Q: The target is a DUF2283 domain-containing protein from Pseudomonadaceae.

Target sequence: MEIAIEHHGLRLTLEVYSEDGVDLFTFAGAESIDAPYDVREVGKLLERDAFEIERLGHEELDRVRSINRFDFEESRAA

Starting nanobody, numbered sequentially like the target: QVQLVESGGSLVQPGGSLRLSCAASGRTSRLEAMGWFRQAPGKEREFVAAILWALGTTNYADSAKGRFTLSRDNTKNTVYLQMNSLKPDDTAVYYCAAIRGIRSTSSEENYAYWGQGTQVTVSS

Folding the sequences together gives this model.
Amino acid sequence: MEIAIEHHGLRLTLEVYSEDGVDLFTFAGAESIDAPYDVREVGKLLERDAFEIERLGHEELDRVRSINRFDFEESRAA
Amino acid sequence: QVQLVESGGSLVQPGGSLRLSCAASGRTSRLEAMGWFRQAPGKEREFVAAILWALGTTNYADSAKGRFTLSRDNTKNTVYLQMNSLKPDDTAVYYCAAIRGIRSTSSEENYAYWGQGTQVTVSS
């Protein structure tokens, strides 16, 4: 399962996996929203902002999971 | 379940060079980074360098910048630490370590897997 977050003008793709009941993220790619980027700048962002990127990843994962539960429950009620 | 095996630790004279290797085996998919720490006698273990696996970018402690170069073999789960201009203060046990998940590479508590260490001694 992959999710995407936006951070400092980049769209970061994170692969989601579970290990021992914990959701974890693996960096899967980056795309510039506005302009060309240097891979070294992405590496600096991942290092500098690791905590924030991980937090945004969990927020996005929770959002996606809430939409999926809502859609599932709505389907069953029909 | 990742096993890390360091090699290359040795006795070397001041100003000398040494290359450390760390091979990862087991469930090595989804490792985010691999890095090196060192611990001198009577001191806390300290960060030396790390490399992000997907990007190949590196992060160095101030004490390592300009003297140490961390690289990886893109076809293997192996990283290399080239240490140049070695000083007596570089004497330590050097540990290889690896991270799962997106974490800062400079904090040892973020590393899930550790090797047993390799001794580097810089002495005349």

A: All structures and binding changes here are computational predictions, not observations.

Q: What happens with Ile102 to Leu and Arg103 to Asn in the binder's CDR3?

A: The candidate ranks lower, so the starting design remains the parent sequence. Leu102 keeps the backbone hydrogen bond to target Phe25 but loses packing against Ala50. Neutral Asn103 cannot replace arginine's salt bridge to target Glu54. Either loss could matter.

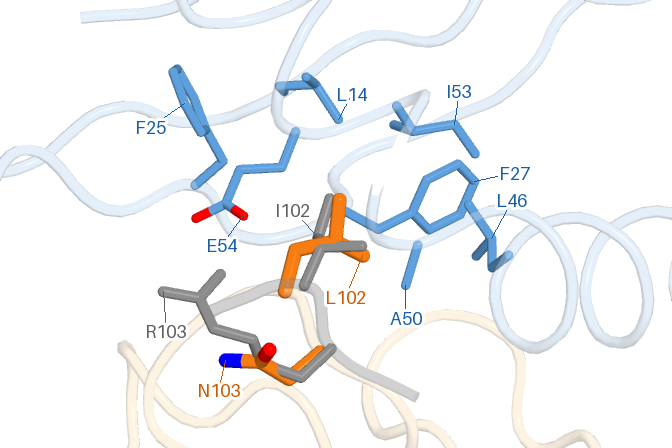
Ile102 to Leu and Arg103 to Asn near target Phe25, Ala50 and Glu54, with old side chains gray, new ones orange and target residues blue. Here and below, any dashes link polar atoms that lie close in one sampled model; a bond that most other predictions lack is treated as absent in the text.

Q: And Ile102 to Leu with Arg103 to Lys and Ser106 to Arg?

A: This also ranks lower. Lys103 preserves the salt bridge, and Arg106, like serine, only grazes target Glu47. Leu102 trades target Ala50 for Leu46, while binder Leu52 loses its own contact with Leu46. Keeping the charge at 103 is not enough here.

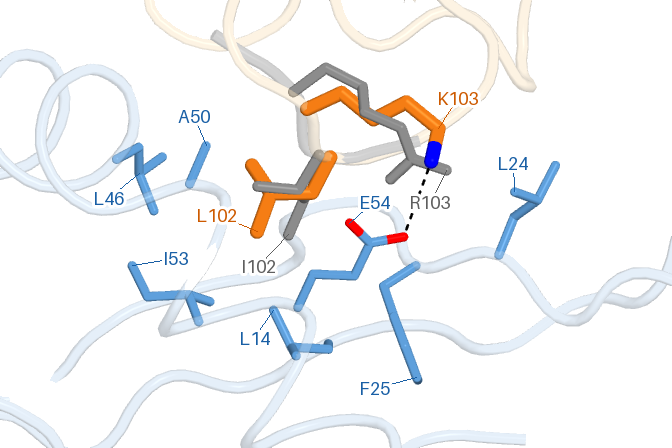
Ile102 to Leu and Arg103 to Lys near target Leu46, Ala50 and Glu54.

Q: What about Arg27 to Leu in CDR1, with Ile102 to Leu?

A: It ranks below the parent sequence. Neither residue at binder position 27 makes a lasting contact, so suspicion falls on Leu102, which again loses target Ala50. Isoleucine branches closer to the backbone and may fit better between the target's strand and helix.

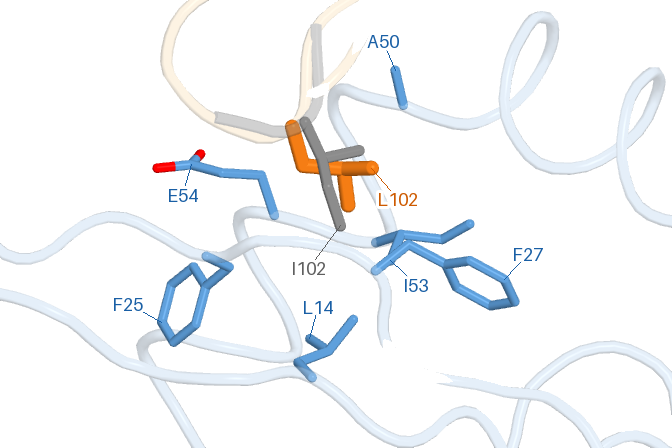
Ile102 to Leu among target Phe25, Ala50 and Ile53.

Q: How do Leu55 to Val and Asn59 to Ala fare in CDR2?

A: They rank lower. The shorter Val55 still touches target Phe27 but exchanges Val39 and Val42 for Gly43 and Leu46. Ala59 gives up a faint contact with target Glu47, and binder Ser104 and Thr105 lose hydrogen bonds to that glutamate, suggesting the disturbance spreads to CDR3.

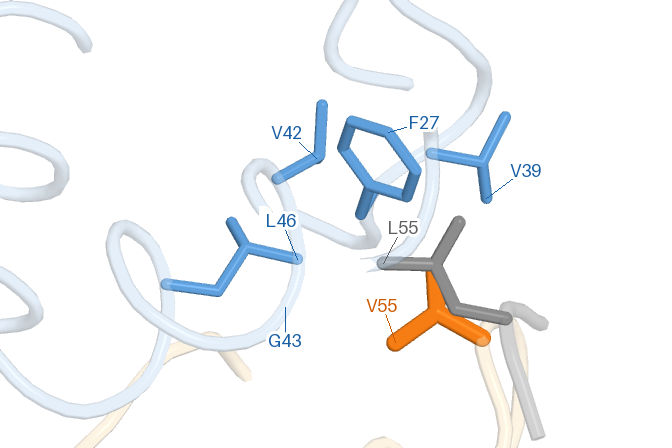
Leu55 to Val beside target Phe27, Val39, Val42 and Leu46.

Q: What does Glu32 to Asp with Ile102 to Leu do?

A: The candidate ranks far lower. In the parent sequence, these positions hydrogen-bond to the target backbone at Phe27 and Phe25, respectively. The mutant has no reliably predicted placement, so its contacts cannot explain the drop.

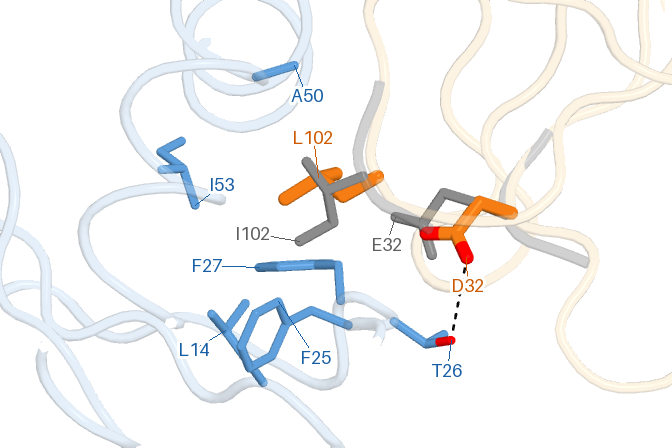
Glu32 to Asp and Ile102 to Leu, with target Phe25, Thr26 and Phe27.

Q: And Ala54 to Gln with Ser104 to Pro?

A: The ranking is about level, and the parent sequence stays. Gln54 rests against target Phe27, which alanine hardly reaches. Pro104 swaps a hydrogen bond to target Glu47 for packing on Ala50 and Phe51, while binder Ile102 loses target Ile53. Gains and losses may cancel.

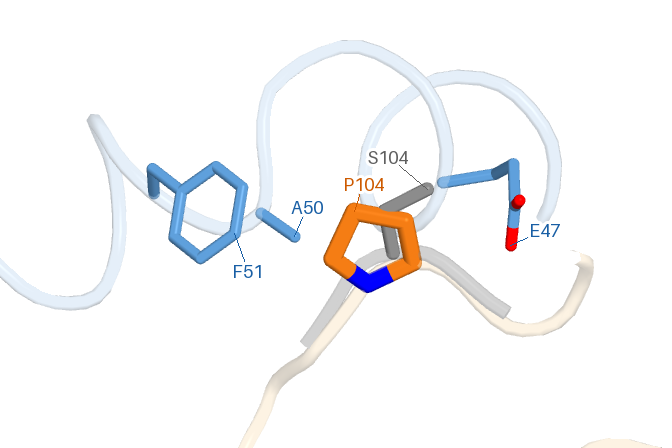
Ser104 to Pro beside target Glu47, Ala50 and Phe51.

Q: What about Leu52 to Trp and Ser106 to Lys?

A: This ranks about the same and is not kept. Trp52 retains target Leu46, leaves Gly43, and adds packing and a hydrogen bond with Glu47, which position 106 still only brushes. There seems to be room for a ring, although binder Leu55 and Thr57 lose some helix contacts.

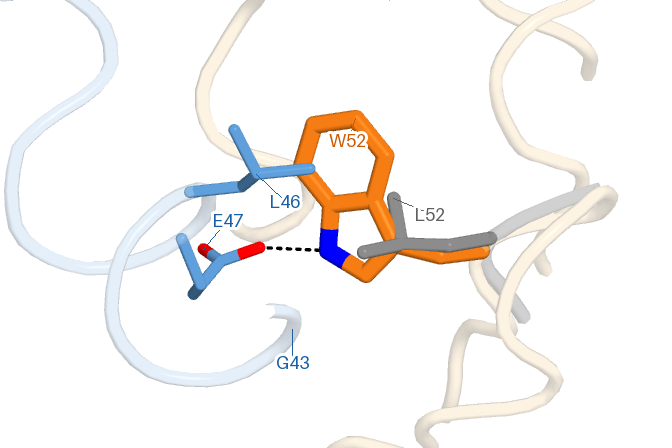
Leu52 to Trp against target Gly43, Leu46 and Glu47.

Q: How does Leu55 to Met with Ser104 to Tyr compare?

A: It ranks lower. Met55 loses target Val39 and Val42, as Val55 does. Tyr104 exchanges the hydrogen bond to target Glu47 for Ala50 and Phe51 contacts, much like the tolerated proline. That hints at position 55 as the problem, though binder Arg30 also loses its salt bridge to target Glu15.

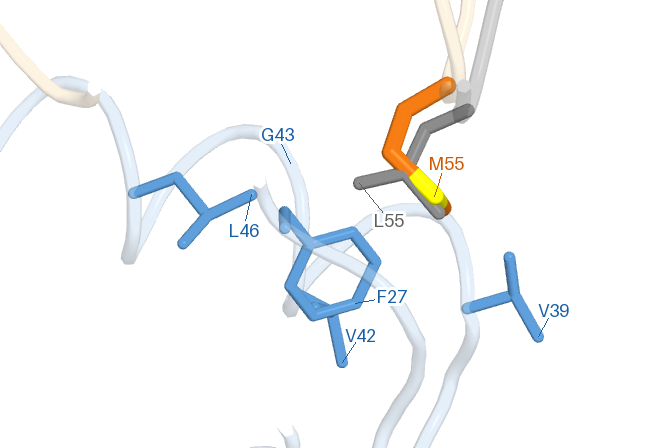
Leu55 to Met near target Phe27, Val39, Val42 and Gly43.

Q: And Glu32 to Val with Thr105 to Asn?

A: That pair ranks far lower. Valine cannot make a side-chain hydrogen bond to target Phe27's backbone, and asparagine replaces a threonine that both touches and hydrogen-bonds to target Glu47. The modelled complex is too uncertain to show which matters.

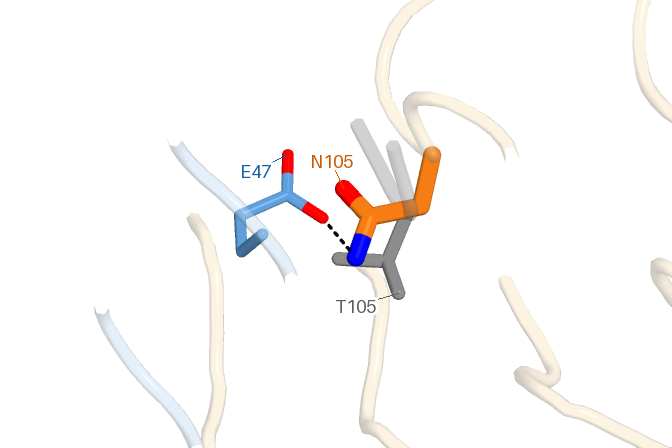
Thr105 to Asn, with target Glu47.

Q: What comes of Gly101 to Thr and Thr105 to Pro?

A: A far lower ranking. Thr101 adds packing on target Leu24, where glycine only skims Tyr17 and Phe25. Pro105 still touches target Glu47 but no longer hydrogen-bonds to it. Proline's lack of a backbone NH is a plausible cause, though the mutations are not separated.

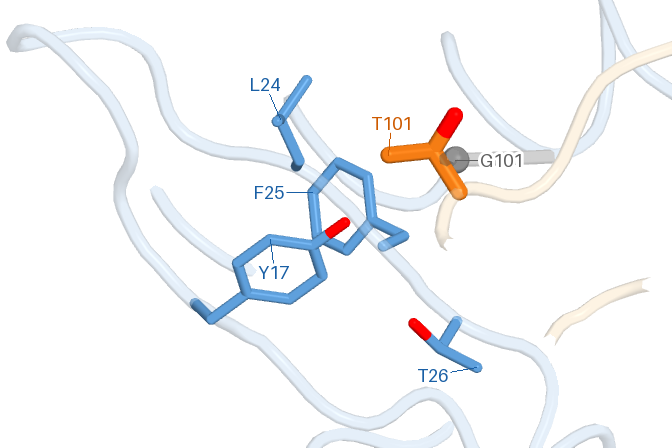
Gly101 to Thr near target Tyr17, Leu24 and Phe25.

Q: What about Arg30 to Gln with Ile102 to Val?

A: This ranks far below the parent sequence. Gln30 bonds to the backbone of target Thr26 but loses arginine's salt bridge to Glu15 and packing on Tyr17. Val102 keeps its backbone bond, while its packing shifts from target Phe25 to Thr26 and Phe27. Lost charge and reduced hydrophobic bulk may both contribute.

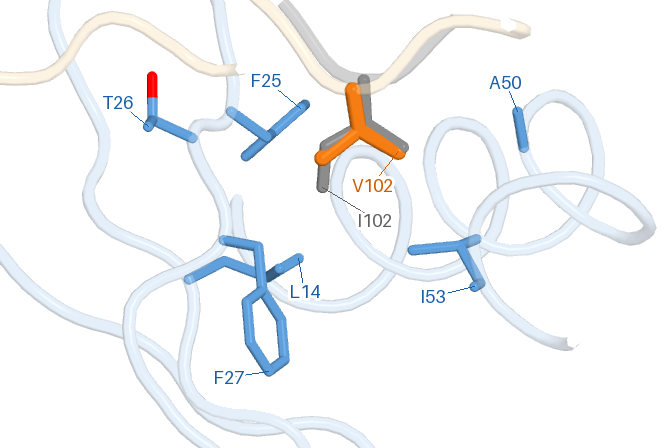
Ile102 to Val among target Phe25, Thr26, Phe27 and Ile53.

Q: And Thr105 to Lys with Ser106 to Asn?

A: The candidate ranks far lower. Lysine might seem a natural partner for target Glu47, but it replaces a compact threonine already bonded there. No dependable arrangement emerges, so the new contacts are unknown.

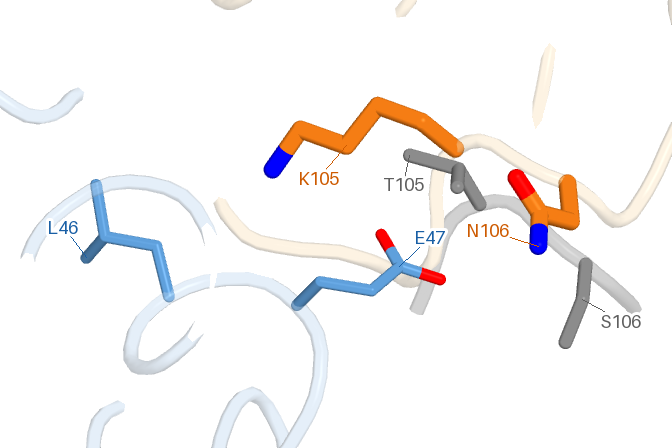
Thr105 to Lys and Ser106 to Asn, with target Leu46 and Glu47.

Q: How do Glu32 to Asn and Thr57 to Tyr fare?

A: They rank higher, and this becomes the parent sequence. Asn32 keeps the bond to target Phe27's backbone, adds one to Phe25's and touches Thr26. An amide both donates and accepts hydrogen bonds, which may suit an exposed strand. The larger Tyr57 extends the packing on target Arg40 and Gly43 to Lys44. Either mutation could carry the gain.

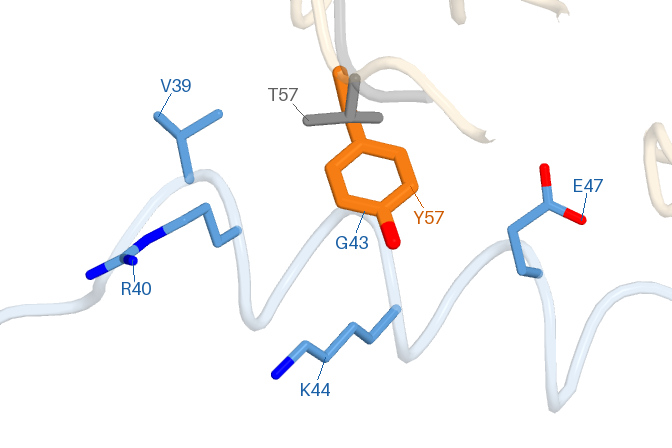
Thr57 to Tyr beside target Arg40, Gly43 and Lys44.

Q: What about Leu52 to Tyr, Arg103 to Lys and Ser106 to Met?

A: The ranking hardly moves, so none is kept. Tyr52 retains target Leu46, trades Gly43 for Phe27 and bonds to Glu47's backbone. Met106 gains packing and a backbone bond with target Glu47. Lys103 loses the salt bridge to target Glu54 here, perhaps offsetting those additions.

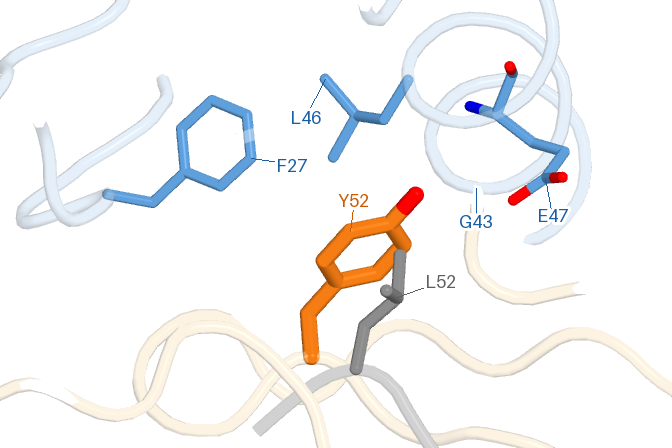
Leu52 to Tyr near target Phe27, Leu46 and Glu47.

Q: And Leu52 to Tyr with Ala54 to Asn?

A: It ranks about level with the parent sequence, which stays. Tyr52 makes the same new contacts, and Asn54 replaces packing on target Phe27 with a hydrogen bond to its backbone. Binder Thr105 loses packing on target Glu47. Extra hydrogen bonds do not guarantee stronger predicted binding.

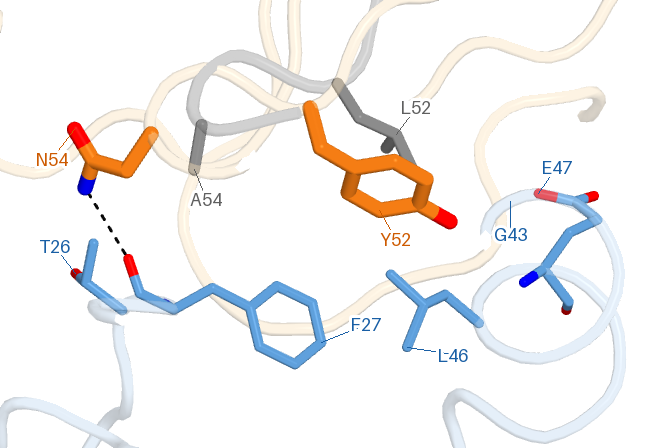
Leu52 to Tyr and Ala54 to Asn near target Phe27, Leu46 and Glu47.

Q: What happens with Leu52 to Tyr, Ser104 to Arg and Thr105 to Val?

A: This candidate ranks higher, and all three mutations carry forward. Tyr52 again spans target Phe27 and the helix. Arg104 lies against target Glu47 in place of serine's bond to its backbone, and the positive charge may help. Val105 loses threonine's side-chain contacts with that glutamate but keeps the backbone bond. Since the other Tyr52 candidates are level, the CDR3 mutations probably contribute.

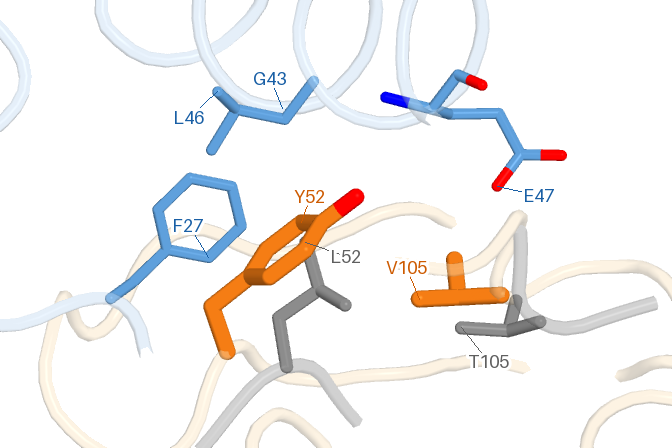
Leu52 to Tyr and Thr105 to Val near target Phe27, Leu46 and Glu47.

Q: How does Gly101 to Ser with Ser106 to Met compare?

A: It ranks higher and becomes the parent sequence. Ser101 reaches target Leu24, unlike glycine. Met106 keeps its backbone bond to target Glu47 and replaces serine's side-chain bond with packing. Binder Arg100 and Ile102 gain backbone bonds to target Tyr17 and Phe25, respectively, although binder Asn32 loses its Phe25 bond. CDR3 may sit better against the strands.

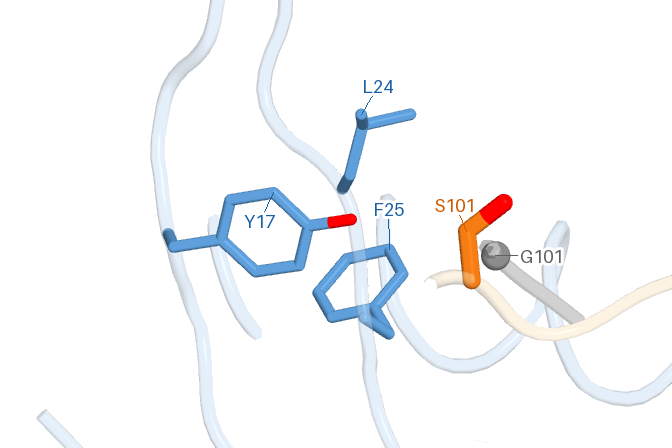
Gly101 to Ser near target Tyr17, Leu24 and Phe25.

Q: And Tyr57 to Ser, Ile102 to Leu and Arg104 to Ser?

A: Together they rank far lower. Ser57 keeps target Val42 but loses Val39. Leu102 loses the backbone bond to target Phe25 and packing on Leu14, Thr26, Ala50 and Ile53. Ser104 hydrogen-bonds to target Glu47 but gives up arginine's packing there and its bond to Arg48's backbone. The damage is too widespread to assign to one mutation.

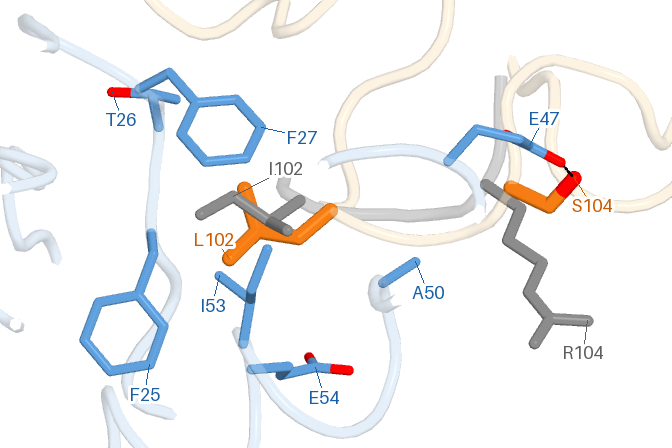
Ile102 to Leu and Arg104 to Ser near target Phe25, Glu47, Ala50 and Ile53.

Q: Which design is best overall?

A: The one combining Glu32 to Asn, Leu52 to Tyr, Thr57 to Tyr, Gly101 to Ser, Ser104 to Arg, Thr105 to Val and Ser106 to Met. It ranks far higher than the start, with a confidently predicted interface.

Final sequence: QVQLVESGGSLVQPGGSLRLSCAASGRTSRLNAMGWFRQAPGKEREFVAAIYWALGYTNYADSAKGRFTLSRDNTKNTVYLQMNSLKPDDTAVYYCAAIRSIRRVMSEENYAYWGQGTQVTVSS

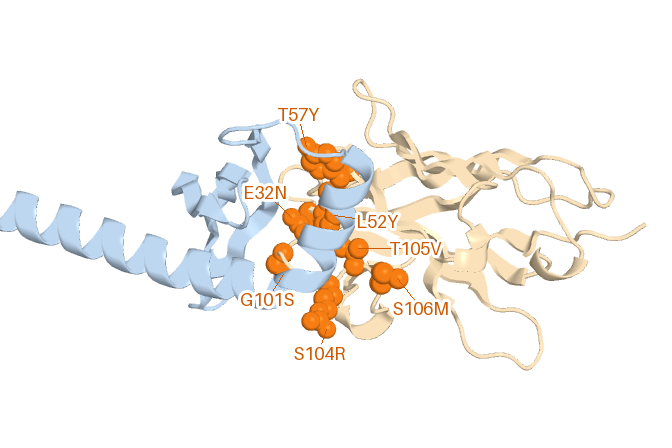
The final complex, with the target pale blue, the binder pale orange and mutated side chains as orange spheres.

Q: What does this target want from a binder?

A: The predictions favor gripping its strands and helix together. Binder Ile102 is central, bonding to target Phe25's backbone while filling the hydrophobic patch around Ala50 and Ile53. Along the strands, they favor the binder's amide at 32, leucine at 55 and small serine at 101. Binder tyrosines at 52 and 57 cover the helix, and Arg104, Val105 and Met106 surround target Glu47 with packing and backbone bonds. Binder Arg30, Arg100 and Arg103 pair with target Glu15, Glu19 and Glu54, respectively.

The predictions disfavor candidates with leucine or valine at binder position 102, valine or methionine at 55, aspartate or valine at 32, proline, lysine or asparagine at 105, or neutral amides at 30 or 103. Because every candidate combines mutations, these individual preferences remain inferences.